# Side-chain swaps in a minibinder against a Rhodospirillales hydrolase

The target was a hydrolase from Rhodospirillales.

Target sequence: MDATRASLLIIDVQEKLYPACQEPDQTVANCCFLVKCANRLGVPVLVTEQYPKGLGHTAPEILELVGQNGDGPEGGNVISKVAFSAVSADGFIDKIEENTGRDQVVVVGMETHVCVLQTVMELIERGREVYLVADAVTSRSMHDKIFAIERMRDAGAKIVTRESVMFEWLRVAGTPEFKELSALIK

Starting binder sequence: SKLEREDRMLDRMNEQTDQMIAALKAEVAANAGDRRRVAALERRIKRLYSRKWDIFLEKMRVEAQR

Folding the sequences together gives this model.
């Protein structure tokens, strides 16, 4: 995994949806962790929201971090949708293609078996290298999460964890960015 | 029209669900020292958040009939 080739995609981590899911607070915390890594290492962030009129907006702690890198709603990096796959959302393909040379997509969010699954499957079909962060995705049912992850792996998604993403992006210990980011896992 | 009445009903259900969540969150705060009661309240809150997804799906069904 290469930070210069990566984008972080946050799918539907919304105020009125994530509390219904398994481990909701830890999932949001792991998303925040990855946004901090992305911000420090210059990895662009793209966010989707399912029907925000009814399901609310992205968790405010996530939006605050995304906004620190200029990737918030004012930059057009928060995309509303009613399609389950983010790929089918108006403007998504245009936005992801603005990140020229970034063929690696690191995926977090919910629900693992709905919007995450359909998005990952379509990204793989389009030739993207997809990394699914298993401890930063969730569903209302653990069975739905587990079997969705198995299906995505079988389709070619690379299953990773938040800590693995950080170390693969860092590559080298003892740098200023290593000192800063490694403190987040203590 | 019938579709307009269903749409307004779903909006009202969504608002009522939000009000119920807010009330239960206040009960959680008021009972913070009672772990069994807090766990029961949080399960009810979780079910209400799940209901919001169901309301979204029904809103989309109504929209498709237009």
């Amino acid at each position: 995994m290469d930070a210069t080739r990566a984008s972080l995609l946050i799918i539907d981590v919304q105020e009125k949806l994530y509390p219904a899911c398994q481990e909701p607070d830890q999932t949001v915390a792991n998303c925040c962790f990855l946004v901090k890594c992305a911000n420090r290492l210059g990895v662009p962030v793209l966010v989707t929201e399912q029907y925000p009129k009814g399901l609310g907006h992205t968790a405010p702690e996530i939006l605050e971090l995304v906004g620190q890198n200029g990737d918030g709603p004012e930059g057009g990096n928060v995309i509303s949708k009613v399609a389950f796959s983010a790929v089918s959302a108006d403007g998504f393909i245009d936005k992801i293609e603005e990140n020229t040379g970034r063929d690696q997509v690191v995926v977090v969010g919910m629900e693992t078996h709905v919007c995450v699954l359909q998005t990952v499957m379509e990204l793989i079909e389009r030739g993207r290298e997809v990394y699914l962060v298993a401890d930063a995705v969730t569903s209302r049912s653990m069975h739905d999460k587990i079997f969705a992850i198995e299906r995505m792996r079988d389709a070619g998604a690379k299953i990773v964890t938040r800590e693995s993403v950080m170390f693969e992006w860092l590559r080298v210990a003892g740098t200023p960015e290593f000192k800063e980011l490694s403190a987040l896992i203590k | 029209s019938k579709l307009e009445r269903e749409d307004r009903m779903l909006d009202r259900m969504n608002e009522q669900t939000d009000q119920m969540i807010a009330a239960l969150k206040a009960e959680v705060a008021a009972n913070a020292g009672d772990r069994r009661r807090v766990a029961a309240l949080e399960r009810r809150i979780k079910r209400l958040y799940s209901r919001k997804w169901d309301i979204f799906l029904e809103k989309m069904r109504v929209e498709a009939q237009r």

All structures and binding outcomes came from computed models of the complex, not from measurements.

## Trial 1: Tyr49 to Trp

Predicted binding after swapping Tyr49 to Trp was far weaker. Tyr49, on the binder's second helix, had rested against target Lys16, Pro19 and Ala20. With Trp, the complex could not be modelled reliably, perhaps because the larger ring did not fit that patch. The starting sequence remained the working design.

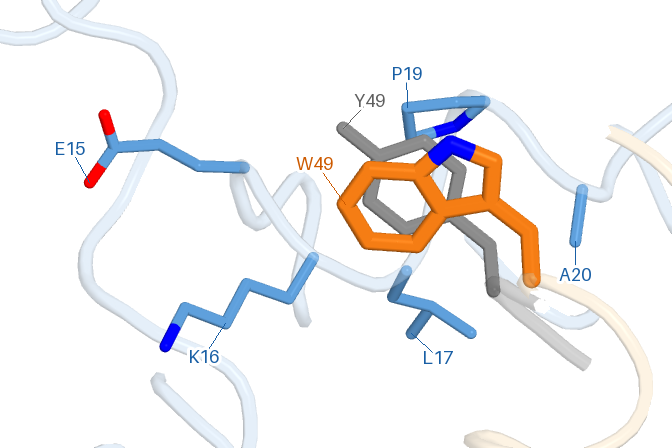
Binder Tyr49 to Trp, with the old side chain in gray, the new one in orange, and target residues including Lys16, Pro19 and Ala20 in blue. Here and below, any dashes link polar atoms that lie close in one sampled model; some don't hold up in repeat predictions, and the text doesn't count them.

## Trial 2: Phe56 to Met and Met60 to Arg

The binder bearing Phe56 to Met and Met60 to Arg badly underperformed the working design in the prediction. On the second helix, Phe56 had nestled among target Gln50, Tyr51, Leu55 and Phe84, while Met60 met target Tyr51 and Val82. No dependable binding arrangement emerged. Losing a ring or adding a charge could each have disturbed this largely hydrophobic patch, but their effects were not separated.

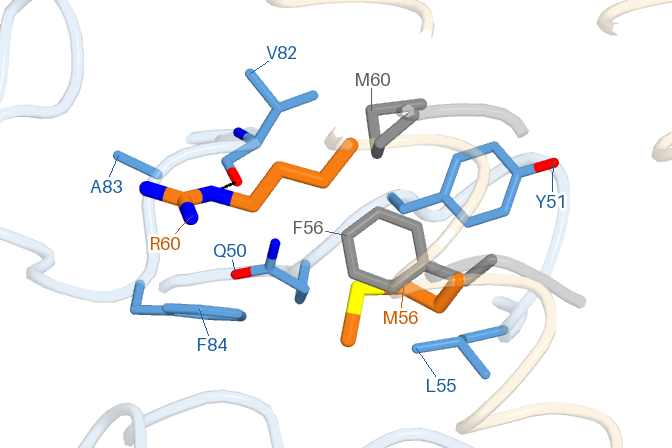
Binder Phe56 to Met and Met60 to Arg, with target Gln50, Tyr51, Leu55, Val82 and Phe84.

## Trial 3: Trp53 to Tyr

With Trp53 to Tyr, binding was expected to be poorer. From the second helix, Trp had spanned target Leu17, Leu55, Phe84 and Arg140. The smaller, more polar Tyr lost Phe84, although binder Lys59 gained contact with target Tyr51. Its hydroxyl may have been ill suited to these mostly nonpolar surroundings, and Trp stayed.

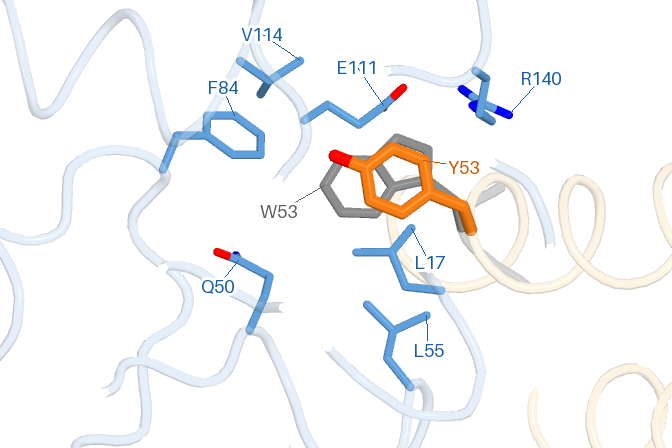
Binder Trp53 to Tyr, with target Leu17, Leu55, Phe84 and Arg140.

## Trial 4: Trp53 to Ile and Lys59 to Trp

As for Trp53 to Ile with Lys59 to Trp, predicted binding ended up about as good as before. Ile53 kept target Leu17 and Arg140 but lost Leu55 and Phe84. Farther along the second helix, Trp59 lay against target Tyr51, which Lys had only grazed. That gain may have offset the loss, though neither swap was tested alone. The pair was not kept.

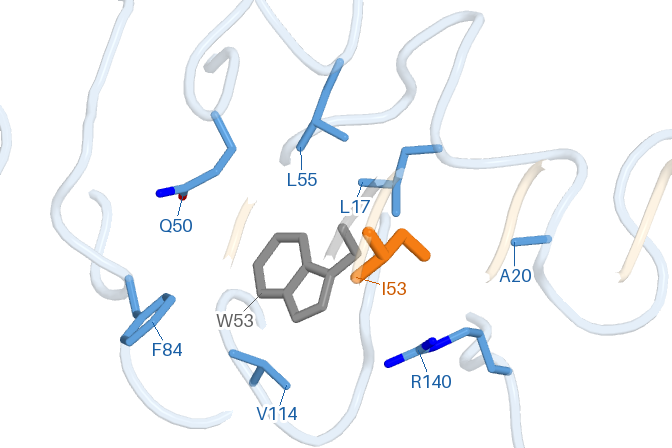
Binder Trp53 to Ile, with target Leu17, Leu55, Phe84 and Arg140.

## Trial 5: Phe56 to Tyr

Carrying Phe56 to Tyr, the binder was predicted to bind worse than the working design, and its placement became uncertain. The swap added only a hydroxyl to the ring that had sat among target Gln50, Tyr51, Leu55 and Phe84. That group may have lacked room or a hydrogen-bond partner. Phe was retained.

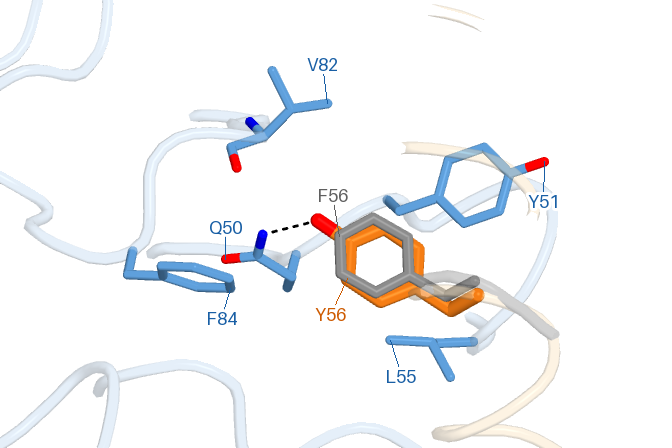
Binder Phe56 to Tyr, with target Gln50, Tyr51, Leu55 and Phe84.

## Trial 6: Lys52 to Trp

Computed binding after Lys52 to Trp was far weaker. This second-helix Lys had leaned on target Lys16, despite their like charges, and hydrogen-bonded to the backbone of target Gly54. Trp removed the charge but gave no trustworthy model of the complex, suggesting that a bulky, rigid ring was hard to accommodate. The swap was discarded.

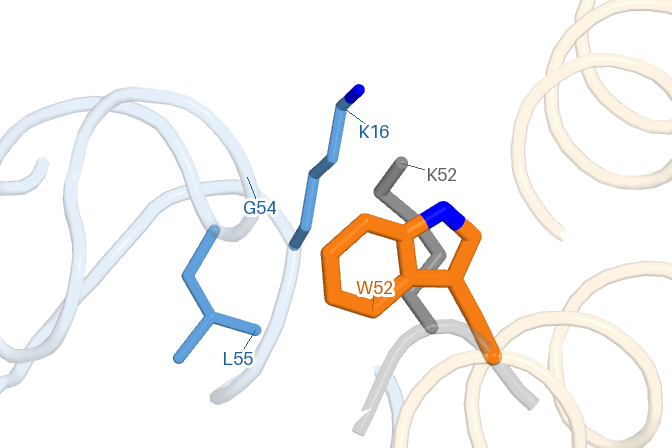
Binder Lys52 to Trp, with target Lys16, Gly54 and Leu55.

## Trial 7: Asn14 to Phe

The binder bearing Asn14 to Phe outperformed the working design in the prediction. Asn14, on the first helix, had only brushed target Gly54. Phe settled against both Gly54 and target Tyr51, and binder Lys59 also gained contact with that Tyr. Glycine leaves its backbone exposed, so it plausibly offered a surface for a flat ring to cover. Phe14 joined the working design.

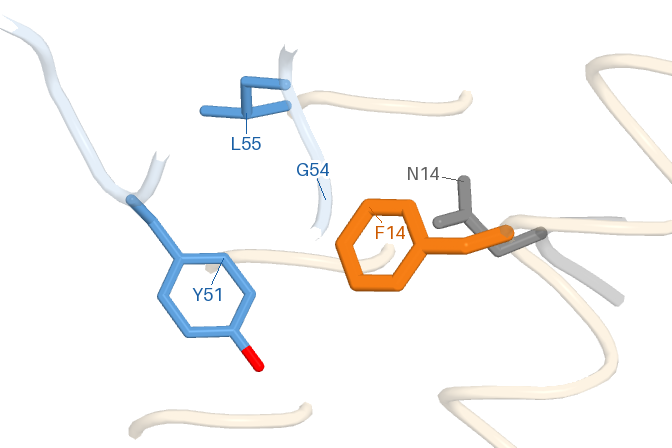
Binder Asn14 to Phe, with target Tyr51, Gly54 and Leu55.

## Trial 8: Lys46 to Trp

With Lys46 to Trp, binding was expected to be far poorer. From the second helix, Lys46 had touched target Ala20 and hydrogen-bonded to the backbone of target Pro19 and Cys21. The variant could not be placed with confidence. A flexible chain ending in an amino group can serve neighbouring carbonyls together, which Trp probably could not do. Lys stayed.

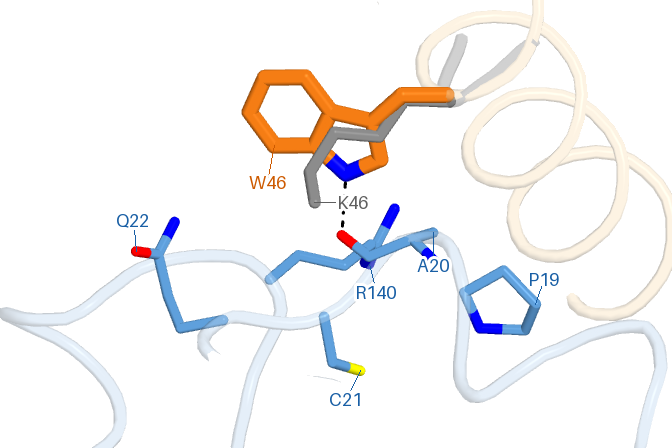
Binder Lys46 to Trp, with target Pro19, Ala20 and Cys21.

## Trial 9: Lys52 to Asn

As for Lys52 to Asn, the binder ended up with better predicted binding. Lys52 had contacted target Lys16 and Leu55 and hydrogen-bonded to the backbone of target Gly54. Asn exchanged these for a hydrogen bond to the backbone of target Lys16, while binder Trp53 lost contact with target Gln50.

Charge removal alone could not explain the gain, since Trp was also neutral. More likely, the short amide avoided repulsion while fitting the space and finding a polar partner. Asn52 was carried forward.

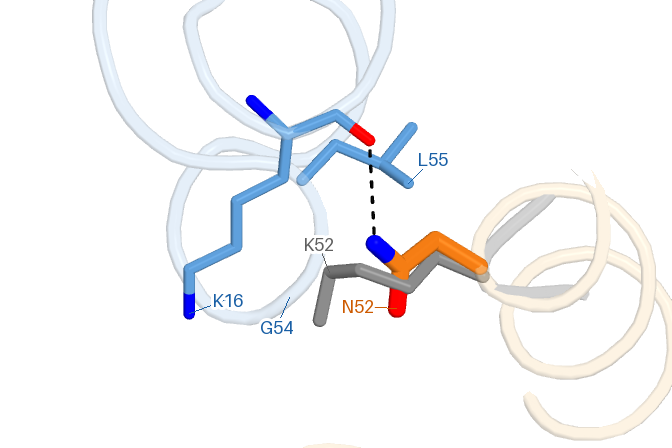
Binder Lys52 to Asn, with target Lys16, Gly54 and Leu55.

## Trial 10: Lys2 to Arg

Carrying Lys2 to Arg, the binder was predicted to bind like the working design. At the start of the first helix, neither side chain engaged the target consistently, and the positive charge was preserved. The swap was not adopted.

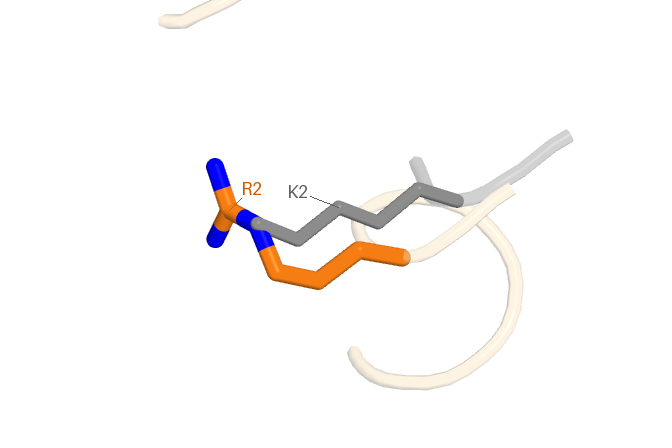
Binder Lys2 to Arg, with no target residue near enough to draw.

## Trial 11: Phe14 to Tyr

Modelled binding after Phe14 to Tyr was about the same. Tyr covered target Tyr51 and Gly54 as Phe had, although binder Lys59 lost a hydrogen bond to target Tyr51. Unlike binder position 56, this site appeared to tolerate a hydroxyl on the ring. The working design kept Phe.

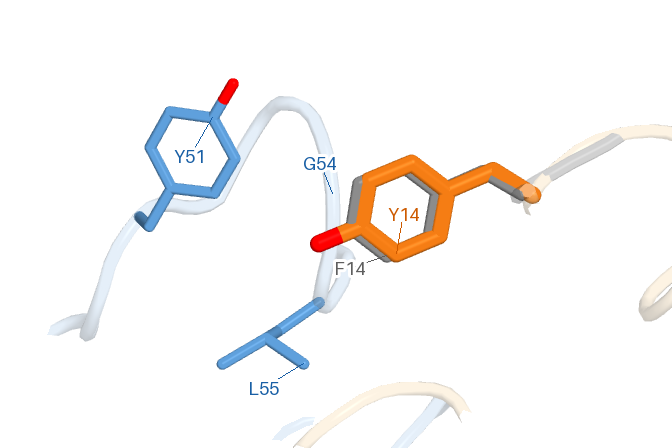
Binder Phe14 to Tyr, with target Tyr51, Gly54 and Leu55.

## Trial 12: Phe14 to Leu

The binder bearing Phe14 to Leu underperformed the working design in the prediction. Leu lost target Tyr51 and scarcely reached target Gly54, while binder Lys46 lost its hydrogen bond to the backbone of target Pro19. Taken with Asn and Tyr, this suggested that the position needed an aromatic ring's reach and flatness, beyond simple hydrophobicity. Phe again stayed.

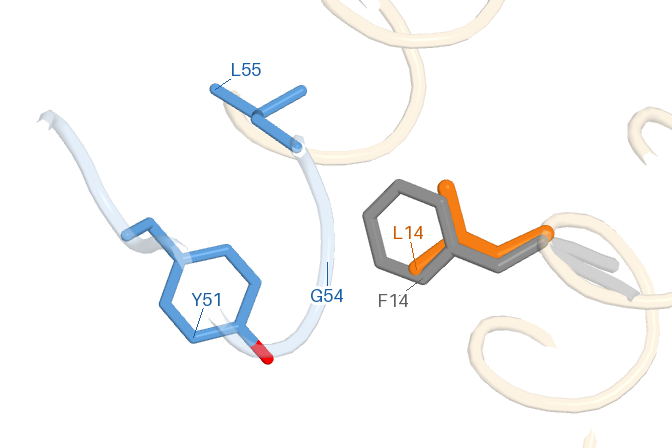
Binder Phe14 to Leu, with target Tyr51, Gly54 and Leu55.

## Trial 13: Asp18 to Asn and Leu57 to Val

With Asp18 to Asn and Leu57 to Val, binding was expected to be far poorer. On the first helix, Asn18 still touched target Lys16 but could not reproduce Asp's salt bridge. On the second, the shorter Val57 lost Leu's glancing contact with target Phe84. The hydrogen bond from binder Lys46 to the backbone of target Pro19 also disappeared. The missing salt bridge was a plausible cause, but neither swap was isolated, and both were dropped.

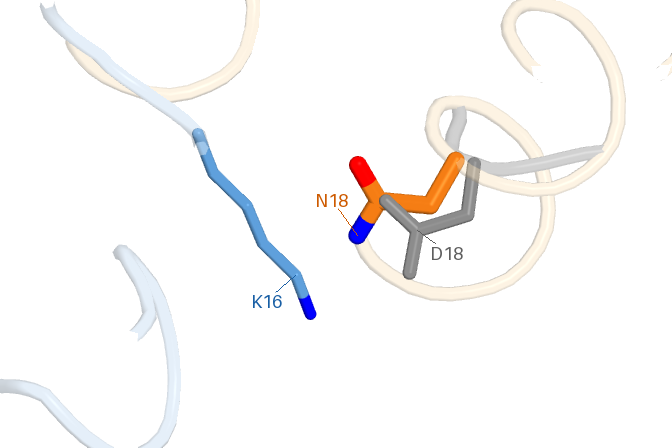
Binder Asp18 to Asn, with target Lys16.

## Trial 14: Tyr49 to Gln

As for Tyr49 to Gln, the binder ended up binding worse in the model. Gln kept target Pro19 and Ala20 but lost Lys16, while binder Phe14 gained target Leu55. The narrow, polar side chain probably covered the patch less fully than Tyr's ring, which could lie along lysine's hydrocarbon stem. Tyr was retained.

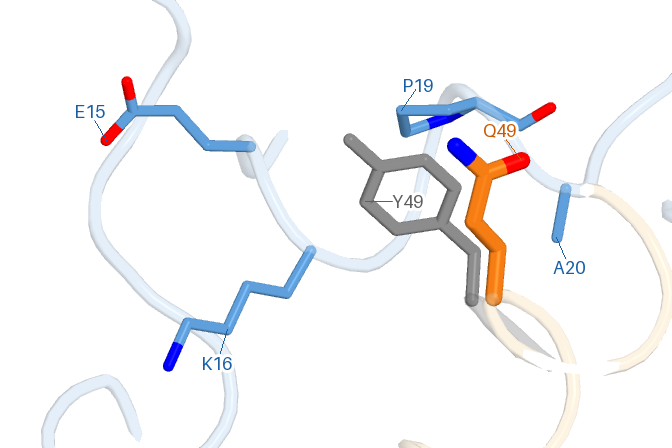
Binder Tyr49 to Gln, with target Lys16, Pro19 and Ala20.

## Trial 15: Leu3 to Pro and Leu10 to Phe

Carrying Leu3 to Pro and Leu10 to Phe, the binder was predicted to bind better than the working design. Neither first-helix position made lasting contact with the target, before or after. Elsewhere, binder Asp11 gained a salt bridge to target Lys53. Binder Trp53 lost target Val114, and target Tyr51 lost both its hydrogen bond with binder Lys59 and its contact with binder Met60.

These contacts did not clearly explain the gain. A small shift of the helices was possible, but neither swap could be credited alone. Both entered the working design.

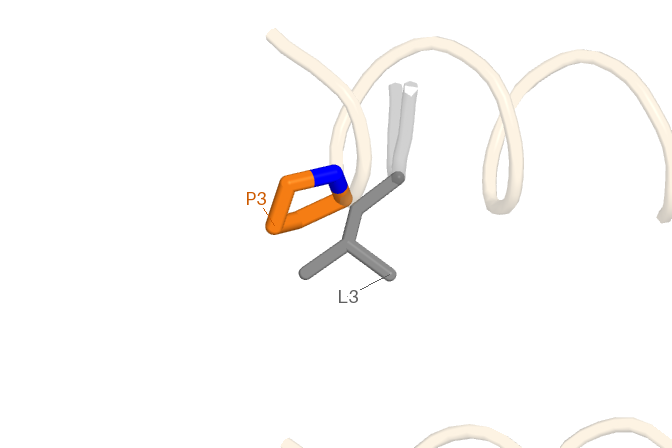
Binder Leu3 to Pro, with no target residue near enough to draw.

## Trial 16: Tyr49 to Gly

Predicted binding after Tyr49 to Gly was far weaker, and no reliable complex emerged. Gly removed the side chain that had covered target Lys16, Pro19 and Ala20, and its flexibility may also have loosened the helix. With Trp and Gln also faring worse, Tyr appeared to offer the most suitable size and shape of those tried, and it stayed.

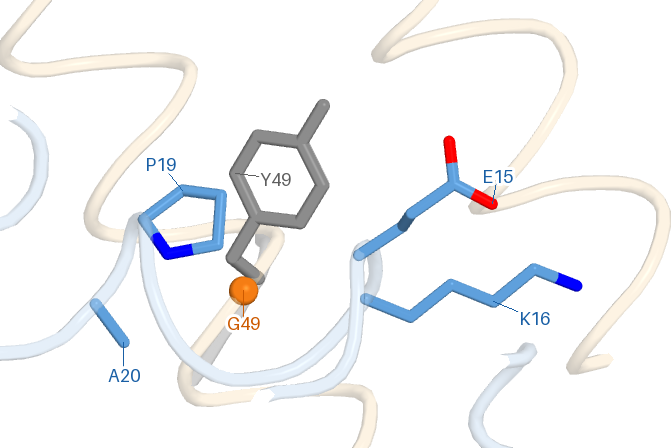
Binder Tyr49 to Gly, with target Lys16, Pro19 and Ala20.

## The final design

The best design came from trial 15 and combined Leu3 to Pro, Leu10 to Phe, Asn14 to Phe and Lys52 to Asn. Its predicted binding was far better than that of the starting binder, and its interface was modelled with confidence.

Final binder sequence: SKPEREDRMFDRMFEQTDQMIAALKAEVAANAGDRRRVAALERRIKRLYSRNWDIFLEKMRVEAQR

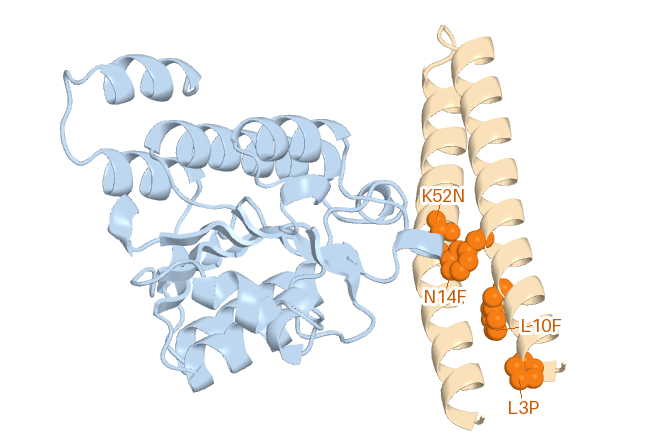
The whole final complex, with the target in pale blue, the binder in pale orange and side chains that differ from the start as orange spheres.

## What this target wants from a binder

On the binder's second helix, the predictions favored a row of aromatics: Tyr49 against target Lys16, Pro19 and Ala20; Trp53 against target Leu17, Leu55, Phe84 and Arg140; and Phe56 against target Gln50, Tyr51 and Leu55. Ile at binder position 53 was tolerated when paired with Trp59. On the first helix, they favored Phe or Tyr at position 14, over target Tyr51 and Gly54.

Around these rings, the models preferred hydrogen-bond donors reaching the target's backbone, namely binder Lys46 and the compact, neutral Asn52. The final interface also paired binder Asp11 and Asp18 with target Lys53 and Lys16, and binder Ser50, Leu57 and Lys59 with target Arg140, Phe84 and Tyr51, respectively, though their separate contributions were untested. Binder Pro3 and Phe10 were favored as a pair, without steady target contact.

The predictions argued against Trp at binder positions 46, 49 and 52, giving up the ring at 14 or 49, and Tyr at 53 or 56. They also disfavored Met56 combined with Arg60, and Asn18 combined with Val57.